Reading a Phosphotransferase Surface, One Substitution at a Time

An asparagine sits near the middle of this target site, on a helix, and four residues of the starting binder reach it at once. The target is a phosphotransferase from Actinomycetes, or perhaps one domain of it. The binder is a 63-residue miniprotein with two helices. No experiment has checked any of what follows: the structures and the outcomes alike are computed by models.

Target sequence: MHADEATITAELVRRLVGEQFPAWADLPIGRVESSGTVNAIFRLGETMCVRLPRTKGGVKALLREQEWLPRLAPLLPVPAPELLGRGRPGDIFPWPWSVHGWLDGAHPAPDAAADIATDLAELVAAFRRVPLRDGPASYRGGTLANVDAATRAAIADLEADLDTALATALWDESVGAPAWDGPPSWAHSDLLPANLLVADGRLTGVLDFGTAGLGDPSCDLMPAWTVLSADARGTFREAVGVDDASWLRGRGWALSMALLGLPYYRESNPPFAAMCRRTIDAVLTDADG

Starting binder sequence: MAKKYSREELLASLKDLLEDFEDLFEDFQDAVKRGDKAVAKDVMPQLIYVAKNIAYVIEQLLE

Structure prediction before any mutation:
Amino acid sequence: MHADEATITAELVRRLVGEQFPAWADLPIGRVESSGTVNAIFRLGETMCVRLPRTKGGVKALLREQEWLPRLAPLLPVPAPELLGRGRPGDIFPWPWSVHGWLDGAHPAPDAAADIATDLAELVAAFRRVPLRDGPASYRGGTLANVDAATRAAIADLEADLDTALATALWDESVGAPAWDGPPSWAHSDLLPANLLVADGRLTGVLDFGTAGLGDPSCDLMPAWTVLSADARGTFREAVGVDDASWLRGRGWALSMALLGLPYYRESNPPFAAMCRRTIDAVLTDADG
Amino acid sequence: MAKKYSREELLASLKDLLEDFEDLFEDFQDAVKRGDKAVAKDVMPQLIYVAKNIAYVIEQLLE
């Protein structure tokens, strides 16, 4: 964790909550360990948490989440956080912030099984059926052109760490897939283990709606490689029922995310880097026929 | 071998990339002004990746 975590403290949060939500002023506050630098997260009592952005980009994502989470959550088959409070900018913290209901569960383990595959497929299908037509653009709803040059550079930089000929061939296949020709559809666009909760072998939560929006929904297929075991991947593919082109584009998003993330997070976020490594391996092994 | 993208896809990609670049640049500028080395370190490689993709998309549009 970086020095900026020390700047947003439990004492700061206590002051914010006491000033803006006095009914909750006496609840205990404790920092939640986070895998990212975008938001600081604190428990607020047993049933809530506080989310505070660390960057201007984080403010934009938080405001979009405040707008769309309440409208999306009732349409999903998996619990999403309840928005309980909209914190205002002020003298001691210059940005908006949020109070959410806390969702119990752990993030999926690396070898997530077939039971979760079916739950994930249902979640993906539910996003695609969201009838809200005027949403924002999703984070990964565009074309793989958006990441193509960076992805190829990352393959080259990882020459000692992976089969670059195979990675390039698989990337070429994903880029070569026909473009999305359906209507813009809702996607979460960041379905990584850190944004999912599991309990008792089932998917019990989906988090972080600042990336959700309209576009090519194929990015929501990333959990096939970022979350699921090889055995469970087939179950997921059958349950989502997408065409081959969509599957190839989704694999492309998973491969690109992992290739770009691995060297970047190796030092600062080893668990995320490990997920990226496993995702690269999953893509390369899955295609190795 | 990468397949060529349509002109429409490239223009859409360029619009997306320019928005991303602007957002990341604002985060970088703010982090530098505040002396927040952790955020600046986090954002700078992302700016580089987006810039590489912008340059590539512009080159393809020149075809």

That asparagine is the target's N146. The binder's S13 and D16 hydrogen-bond to it, L17 packs against it, and N53 both packs on it and hydrogen-bonds to the backbone of the target's N146, D148, A149 and A150. Further along, the binder's D23 forms a salt bridge with the target's K60, and its D27 bonds to the backbone of K56 and G57. The starting binder is the first incumbent; a variant replaces it only if it is predicted to be better.

What happens when the binder takes A2K and A38E together? A2, in the N-terminal loop, lies only near the target's R152, D172 and V175, while A38, on helix 2, has no steady partner. The variant is expected to reduce affinity greatly, and the incumbent stays. The model no longer places the binder with confidence, so there are no new contacts to read. One possible reason is that K2 brings positive charge near R152, but the pair is not separated here.

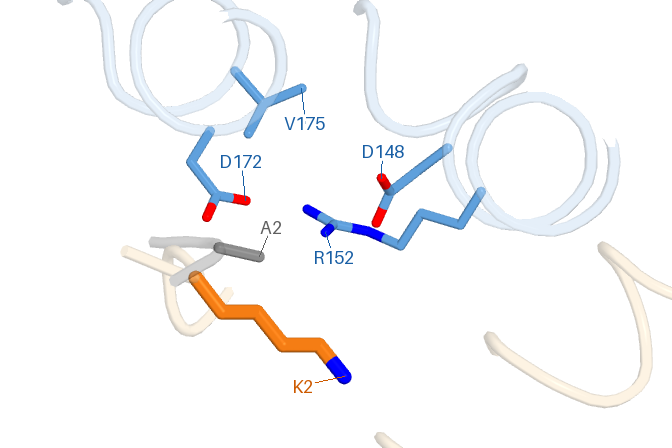
Close-up of A2K, with the old side chain gray, the new one orange and the target's D148, R152, D172 and V175 blue. These views use one predicted model apiece and draw its polar contacts as dashes; the text counts only contacts that most of the models share.

Next, consider D16E, K41D and D42E. D16 hydrogen-bonds to the target's N146, K41 only grazes Y264, and D42 bonds to T37 and Y264. This variant is computed to be strongly unfavorable, again without a trustworthy placement, and the incumbent stands. Glutamate keeps aspartate's charge but is longer, which may not suit the contact with N146; the three substitutions cannot be told apart.

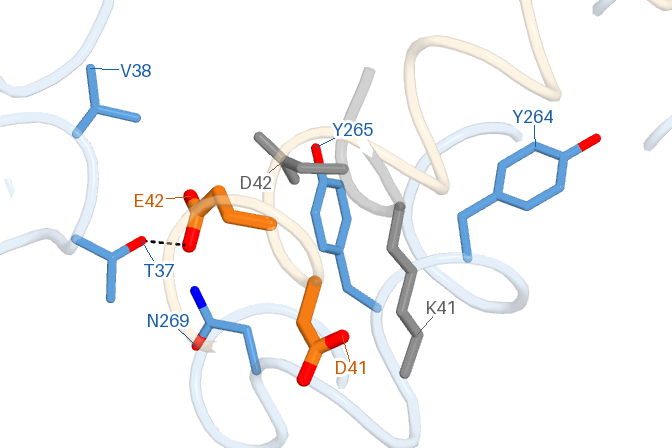
Close-up of D42E and K41D, with the target's T37, V38, Y264, Y265 and N269.

How much does length matter at E26D? On helix 1, E26 comes only loosely near the target's K60. The substitution is computed to be roughly neutral, so the incumbent is kept. D26 now sits loosely near K56 instead, while elsewhere the binder's Q46 gains contact with Y264 as D42 loses its bonds to T37 and Y264. The negative charge survives near the two lysines, which probably explains the small effect.

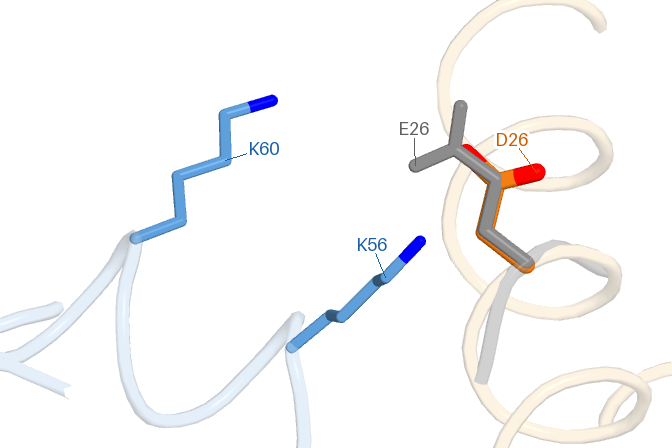
Close-up of E26D, with the target's K56 and K60.

Now take K4Y alone. K4 is in the N-terminal loop and holds no steady contact. The substitution is expected to enhance affinity, and the variant becomes the incumbent. Y4 hydrogen-bonds to the target's D172 and packs on V175 and G176; the binder's E9 also comes to pack on T143, while D42 loses its bond to T37. Tyrosine likely helps by offering both an aromatic face and a polar hydroxyl.

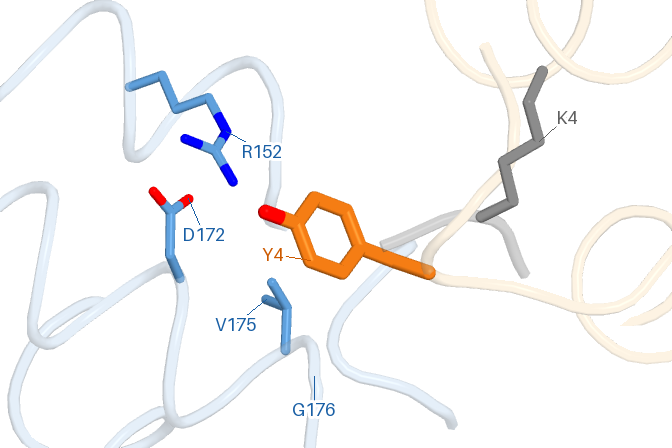
Close-up of K4Y, with the target's R152, D172, V175 and G176.

With Y4 in place, what do Y5W, D16A and R34H do? Y5 packs on the target's L144, A145, D148 and V175 and hydrogen-bonds to D148. D16 bonds to N146, and R34 lies near R54 and W95. The variant is computed to be strongly unfavorable, its pose is unreliable, and the incumbent remains. Alanine's side chain cannot hydrogen-bond, so the link to N146 is a likely loss, though the blame cannot be assigned to one substitution.

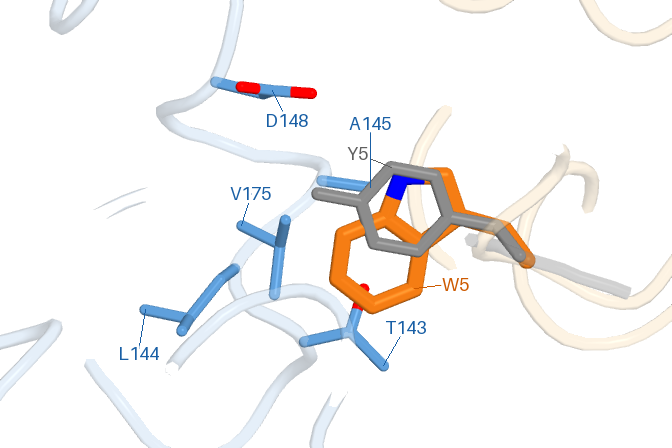
Close-up of Y5W, with the target's T143, L144, A145, D148 and V175.

A38E returns, this time by itself. In the incumbent, A38 packs on the target's H2. The substitution is expected to leave affinity about where it was, and the incumbent is unchanged. E38 finds no steady partner, so the small contact with H2 probably matters little. This also shifts suspicion for the earlier pair toward A2K, with the caution that the incumbent then lacked Y4.

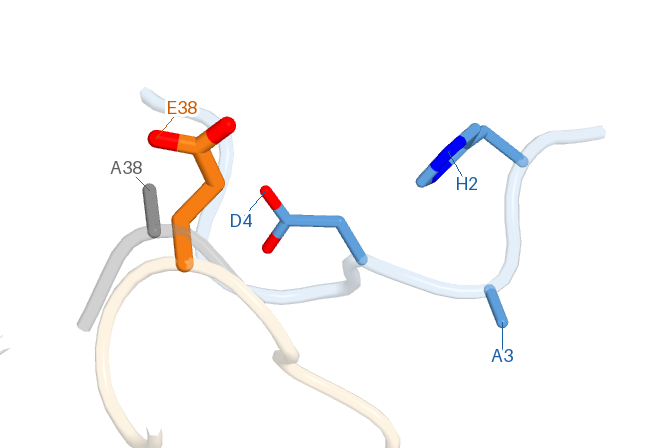
Close-up of A38E, with the target's H2, A3 and D4.

Can arginine replace tyrosine at two places? The variant carries Y4R, D36F and Y56R. Y4 holds D172, V175 and G176; D36 sits uncomfortably close to the target's D4, both being negative; Y56 packs on D148 and A149. It is expected to reduce affinity severely, with no dependable pose, and is not carried forward. Positive charge near D172 and D148 may not make up for two lost aromatic rings, but the effects remain entangled.

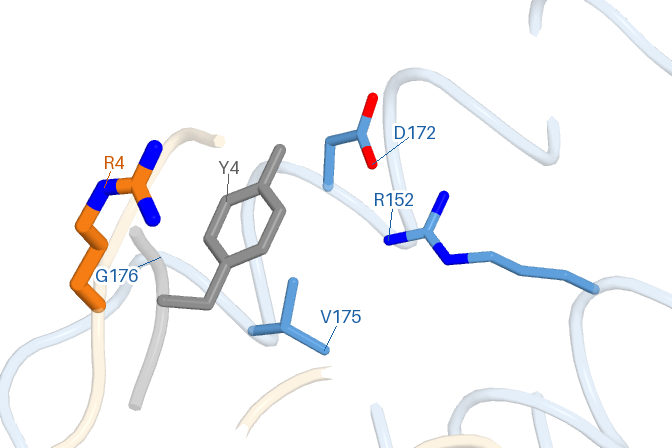
Close-up of Y4R, laid onto the earlier design's pose, with the target's R152, D172, V175 and G176.

What of E9F, D30K and A38P? E9 packs on the target's T143, D30 lies near W95, and A38 packs on H2. The combination is computed to be strongly unfavorable; the model cannot settle on a pose, and the incumbent holds. D30K puts positive charge on a helix face that lies toward the target's K56 and K60, so repulsion is one plausible cause among three.

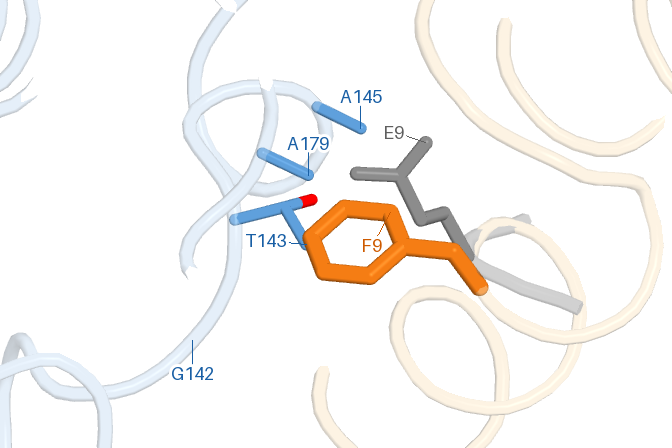
Close-up of E9F, laid onto the earlier design's pose, with the target's G142, T143, A145 and A179.

The following variant joins A38L, V39H and N53W. A38 packs on the target's H2, V39 on D4 and T55, and N53 makes its packing and backbone hydrogen bonds along N146 to A150. Affinity is expected to fall sharply, the binder's placement becomes uncertain, and the incumbent stays. Tryptophan is far bulkier than asparagine and probably cannot fill the same role, although the other two changes may contribute.

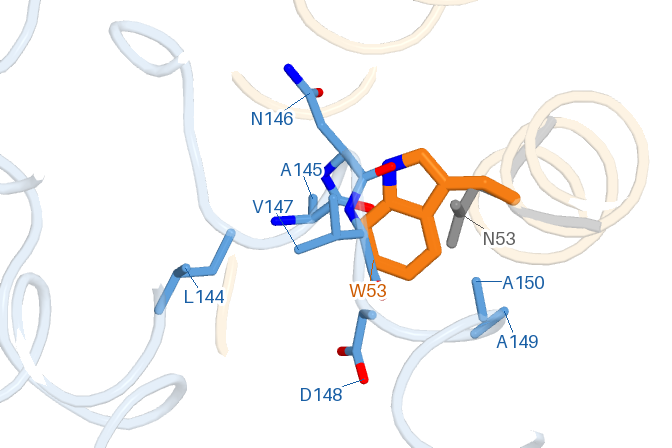
Close-up of N53W, laid onto the earlier design's pose, with the target's L144, A145, N146, V147, D148, A149 and A150.

Does a salt bridge need its full charge? D23N, D42E and K52Y are made together. D23 packs on and pairs with the target's K60, D42 bonds to Y264, and K52 hovers near A149 and A153. The variant is computed to be unfavorable, plainly but not drastically, and is dropped. N23 keeps a hydrogen bond to K60, E42 still holds Y264, Y52 packs on A153, and the binder's E26 picks up a salt bridge with K60. The neutral N23 likely pairs more weakly with a lysine, but nothing isolates it.

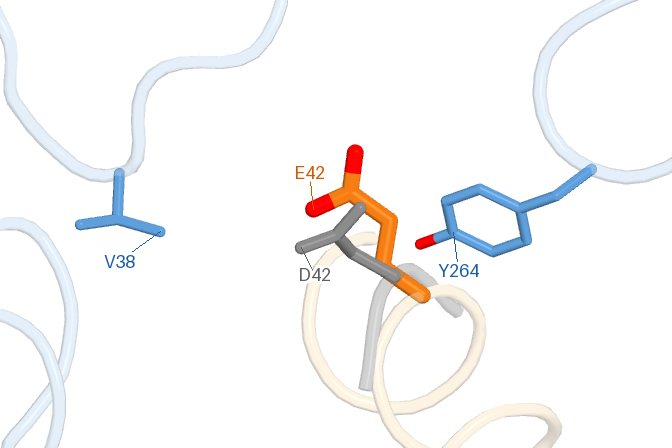
Close-up of D42E, with the target's V38 and Y264.

Now E22D and Y49N. E22 touches nothing steadily; Y49, on helix 2, packs on the target's A150 and L260. The pair is expected to enhance affinity and becomes the incumbent. Yet D22 still touches nothing, N49 keeps only A150, and contacts from A38 to H2 and from N53 to the backbone of D148 disappear. The contacts do not explain this gain.

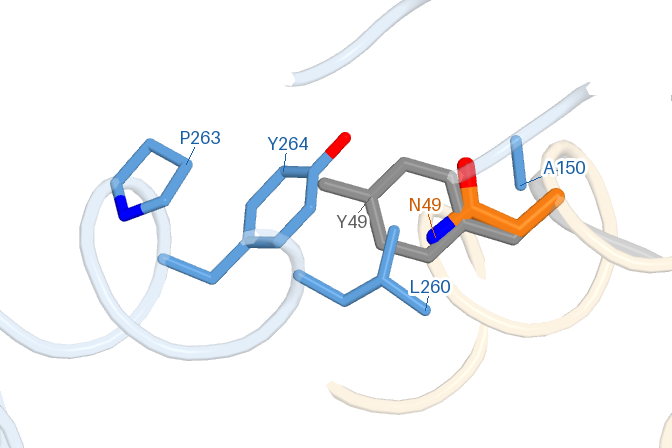
Close-up of Y49N, with the target's A150, L260, P263 and Y264.

From there, try D27V, D30M and N53K. D27 packs on the target's T55 and hydrogen-bonds to the backbone of K56 and G57, D30 lies near W95, and N53 bonds to the backbone of N146, A149 and A150. The variant is computed to be strongly unfavorable, no pose can be trusted, and the incumbent continues. Valine's side chain cannot hydrogen-bond, so D27's contacts are probably lost, alongside whatever N53K costs.

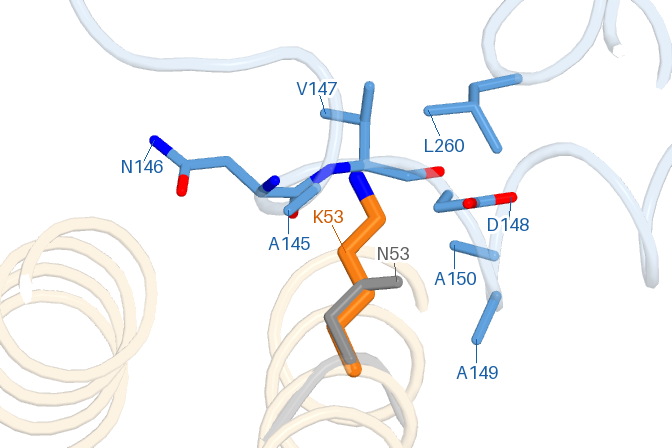
Close-up of N53K, laid onto the earlier design's pose, with the target's A145, N146, V147, D148, A149, A150 and L260.

K41D and D42E reappear, now with D20R. Neither D20 nor K41 has a steady contact, and D42 is only near the target's Y265. This variant is expected to enhance affinity and takes over as the incumbent. R20 packs on Y139 and hydrogen-bonds to its backbone; D41 stays free, E42 lies near V38 and Y265, and D23 loses its packing on K60. Arginine's long, polar side chain is the likeliest source of the gain, though it is not tested alone.

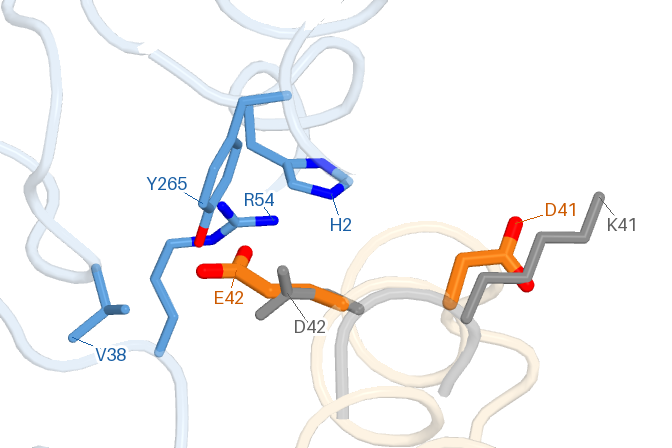
Close-up of D42E and K41D, with the target's H2, V38, R54 and Y265.

Is the hydroxyl of Y4 needed? Y4F comes with A38W and E42R. Y4 bonds to the target's D172 and packs on V175 and G176, A38 packs on D4, and E42 lies near V38 and Y265. The variant is expected to reduce affinity greatly, leaving the incumbent in place. F4 still packs on D172, V175 and G176 but has no hydrogen bond, W38 only nears T37, and R42 bonds through its backbone to Y264. The whole pose shifts, and E26 loses its salt bridge with K56. The missing hydroxyl may contribute, but the shift blurs any single cause.

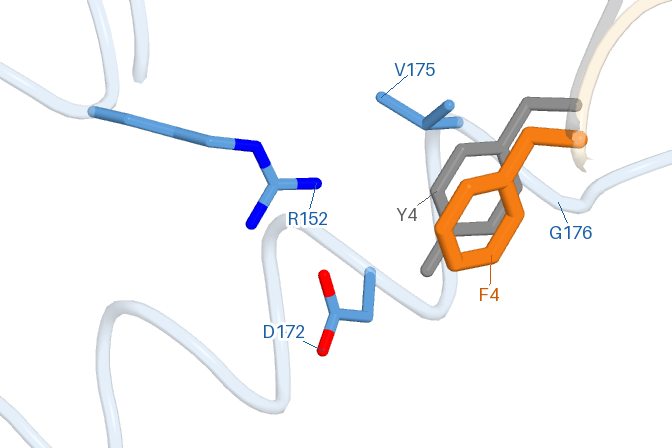
Close-up of Y4F, with the target's R152, D172, V175 and G176.

K15A is a simpler question, since K15, on helix 1, has no steady contact with the target. The substitution is computed to be about neutral, and the incumbent does not change. A15 touches nothing either, which fits a position away from the interface.

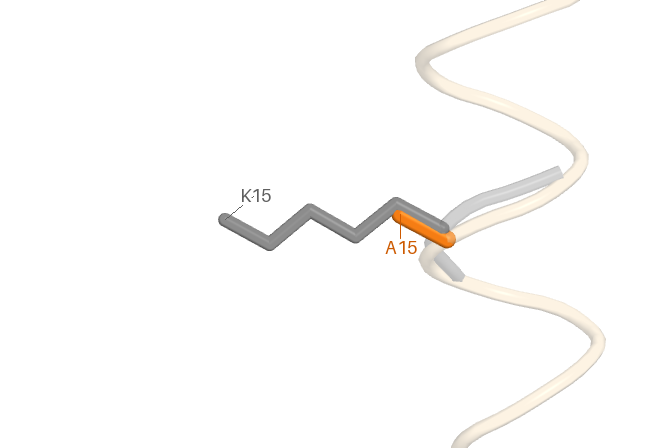
Close-up of K15A, where no target residue is close enough to be drawn.

Finally, N49R and N53L. N49 packs on the target's A150, and N53 holds the backbone of N146, A149 and A150 while packing on N146 and V147. The pair is computed to be strongly unfavorable, with no reliable pose, so the incumbent survives. Leucine's side chain cannot hydrogen-bond, a likely cost at 53, but N49R could also share the blame.

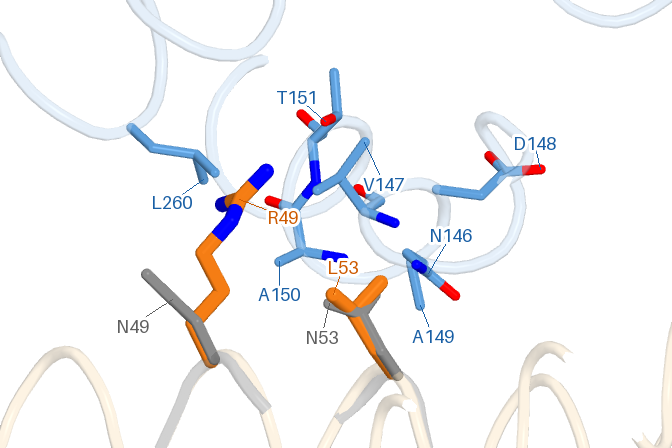
Close-up of N53L and N49R, laid onto the earlier design's pose, with the target's N146, V147, D148, A149, A150, T151 and L260.

The best design overall is therefore the variant that added D20R, K41D and D42E to K4Y, E22D and Y49N. It is predicted to bind far better than the starting binder, with a confident interface.

Final binder sequence: MAKYYSREELLASLKDLLERFDDLFEDFQDAVKRGDKAVADEVMPQLINVAKNIAYVIEQLLE

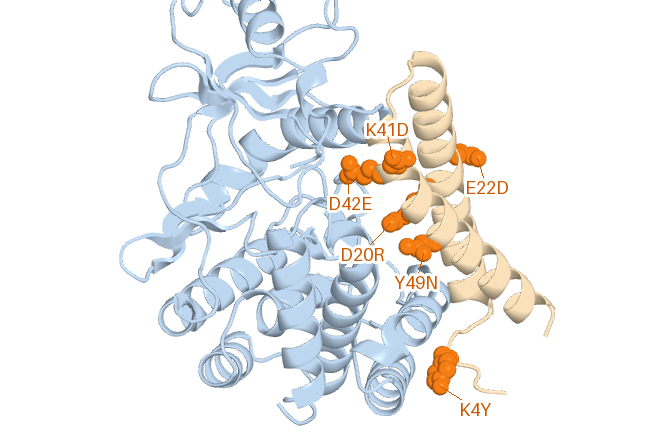
The whole final complex, target pale blue and binder pale orange, with the side chains that differ from the start as orange spheres.

What does this target want from a binder? The predictions favor a small polar side chain at 53, where asparagine bonds to the target's backbone from N146 to A150; tryptophan, lysine and leucine there all appear in strongly unfavorable variants, though never alone. They favor tyrosine at 4, the clearest single gain, to meet D172, V175 and G176. Tyrosines at 5 and 56, beside D148, also look worth keeping. Facing K56 and K60, positions 23, 26 and 27 suit acids, and 26 accepts either aspartate or glutamate. Aspartate at 16 serves N146, and both replacements tried there sit in failing combinations. Arginine at 20 probably earns its place by reaching Y139. Position 15 seems free to vary, and 38 tolerates glutamate, while its larger or more rigid replacements remain unresolved. What the predictions advise against is losing hydrogen bonds at 53 or 27, placing positive charge toward the two lysines, and altering several contact residues at once, which also hides the cause.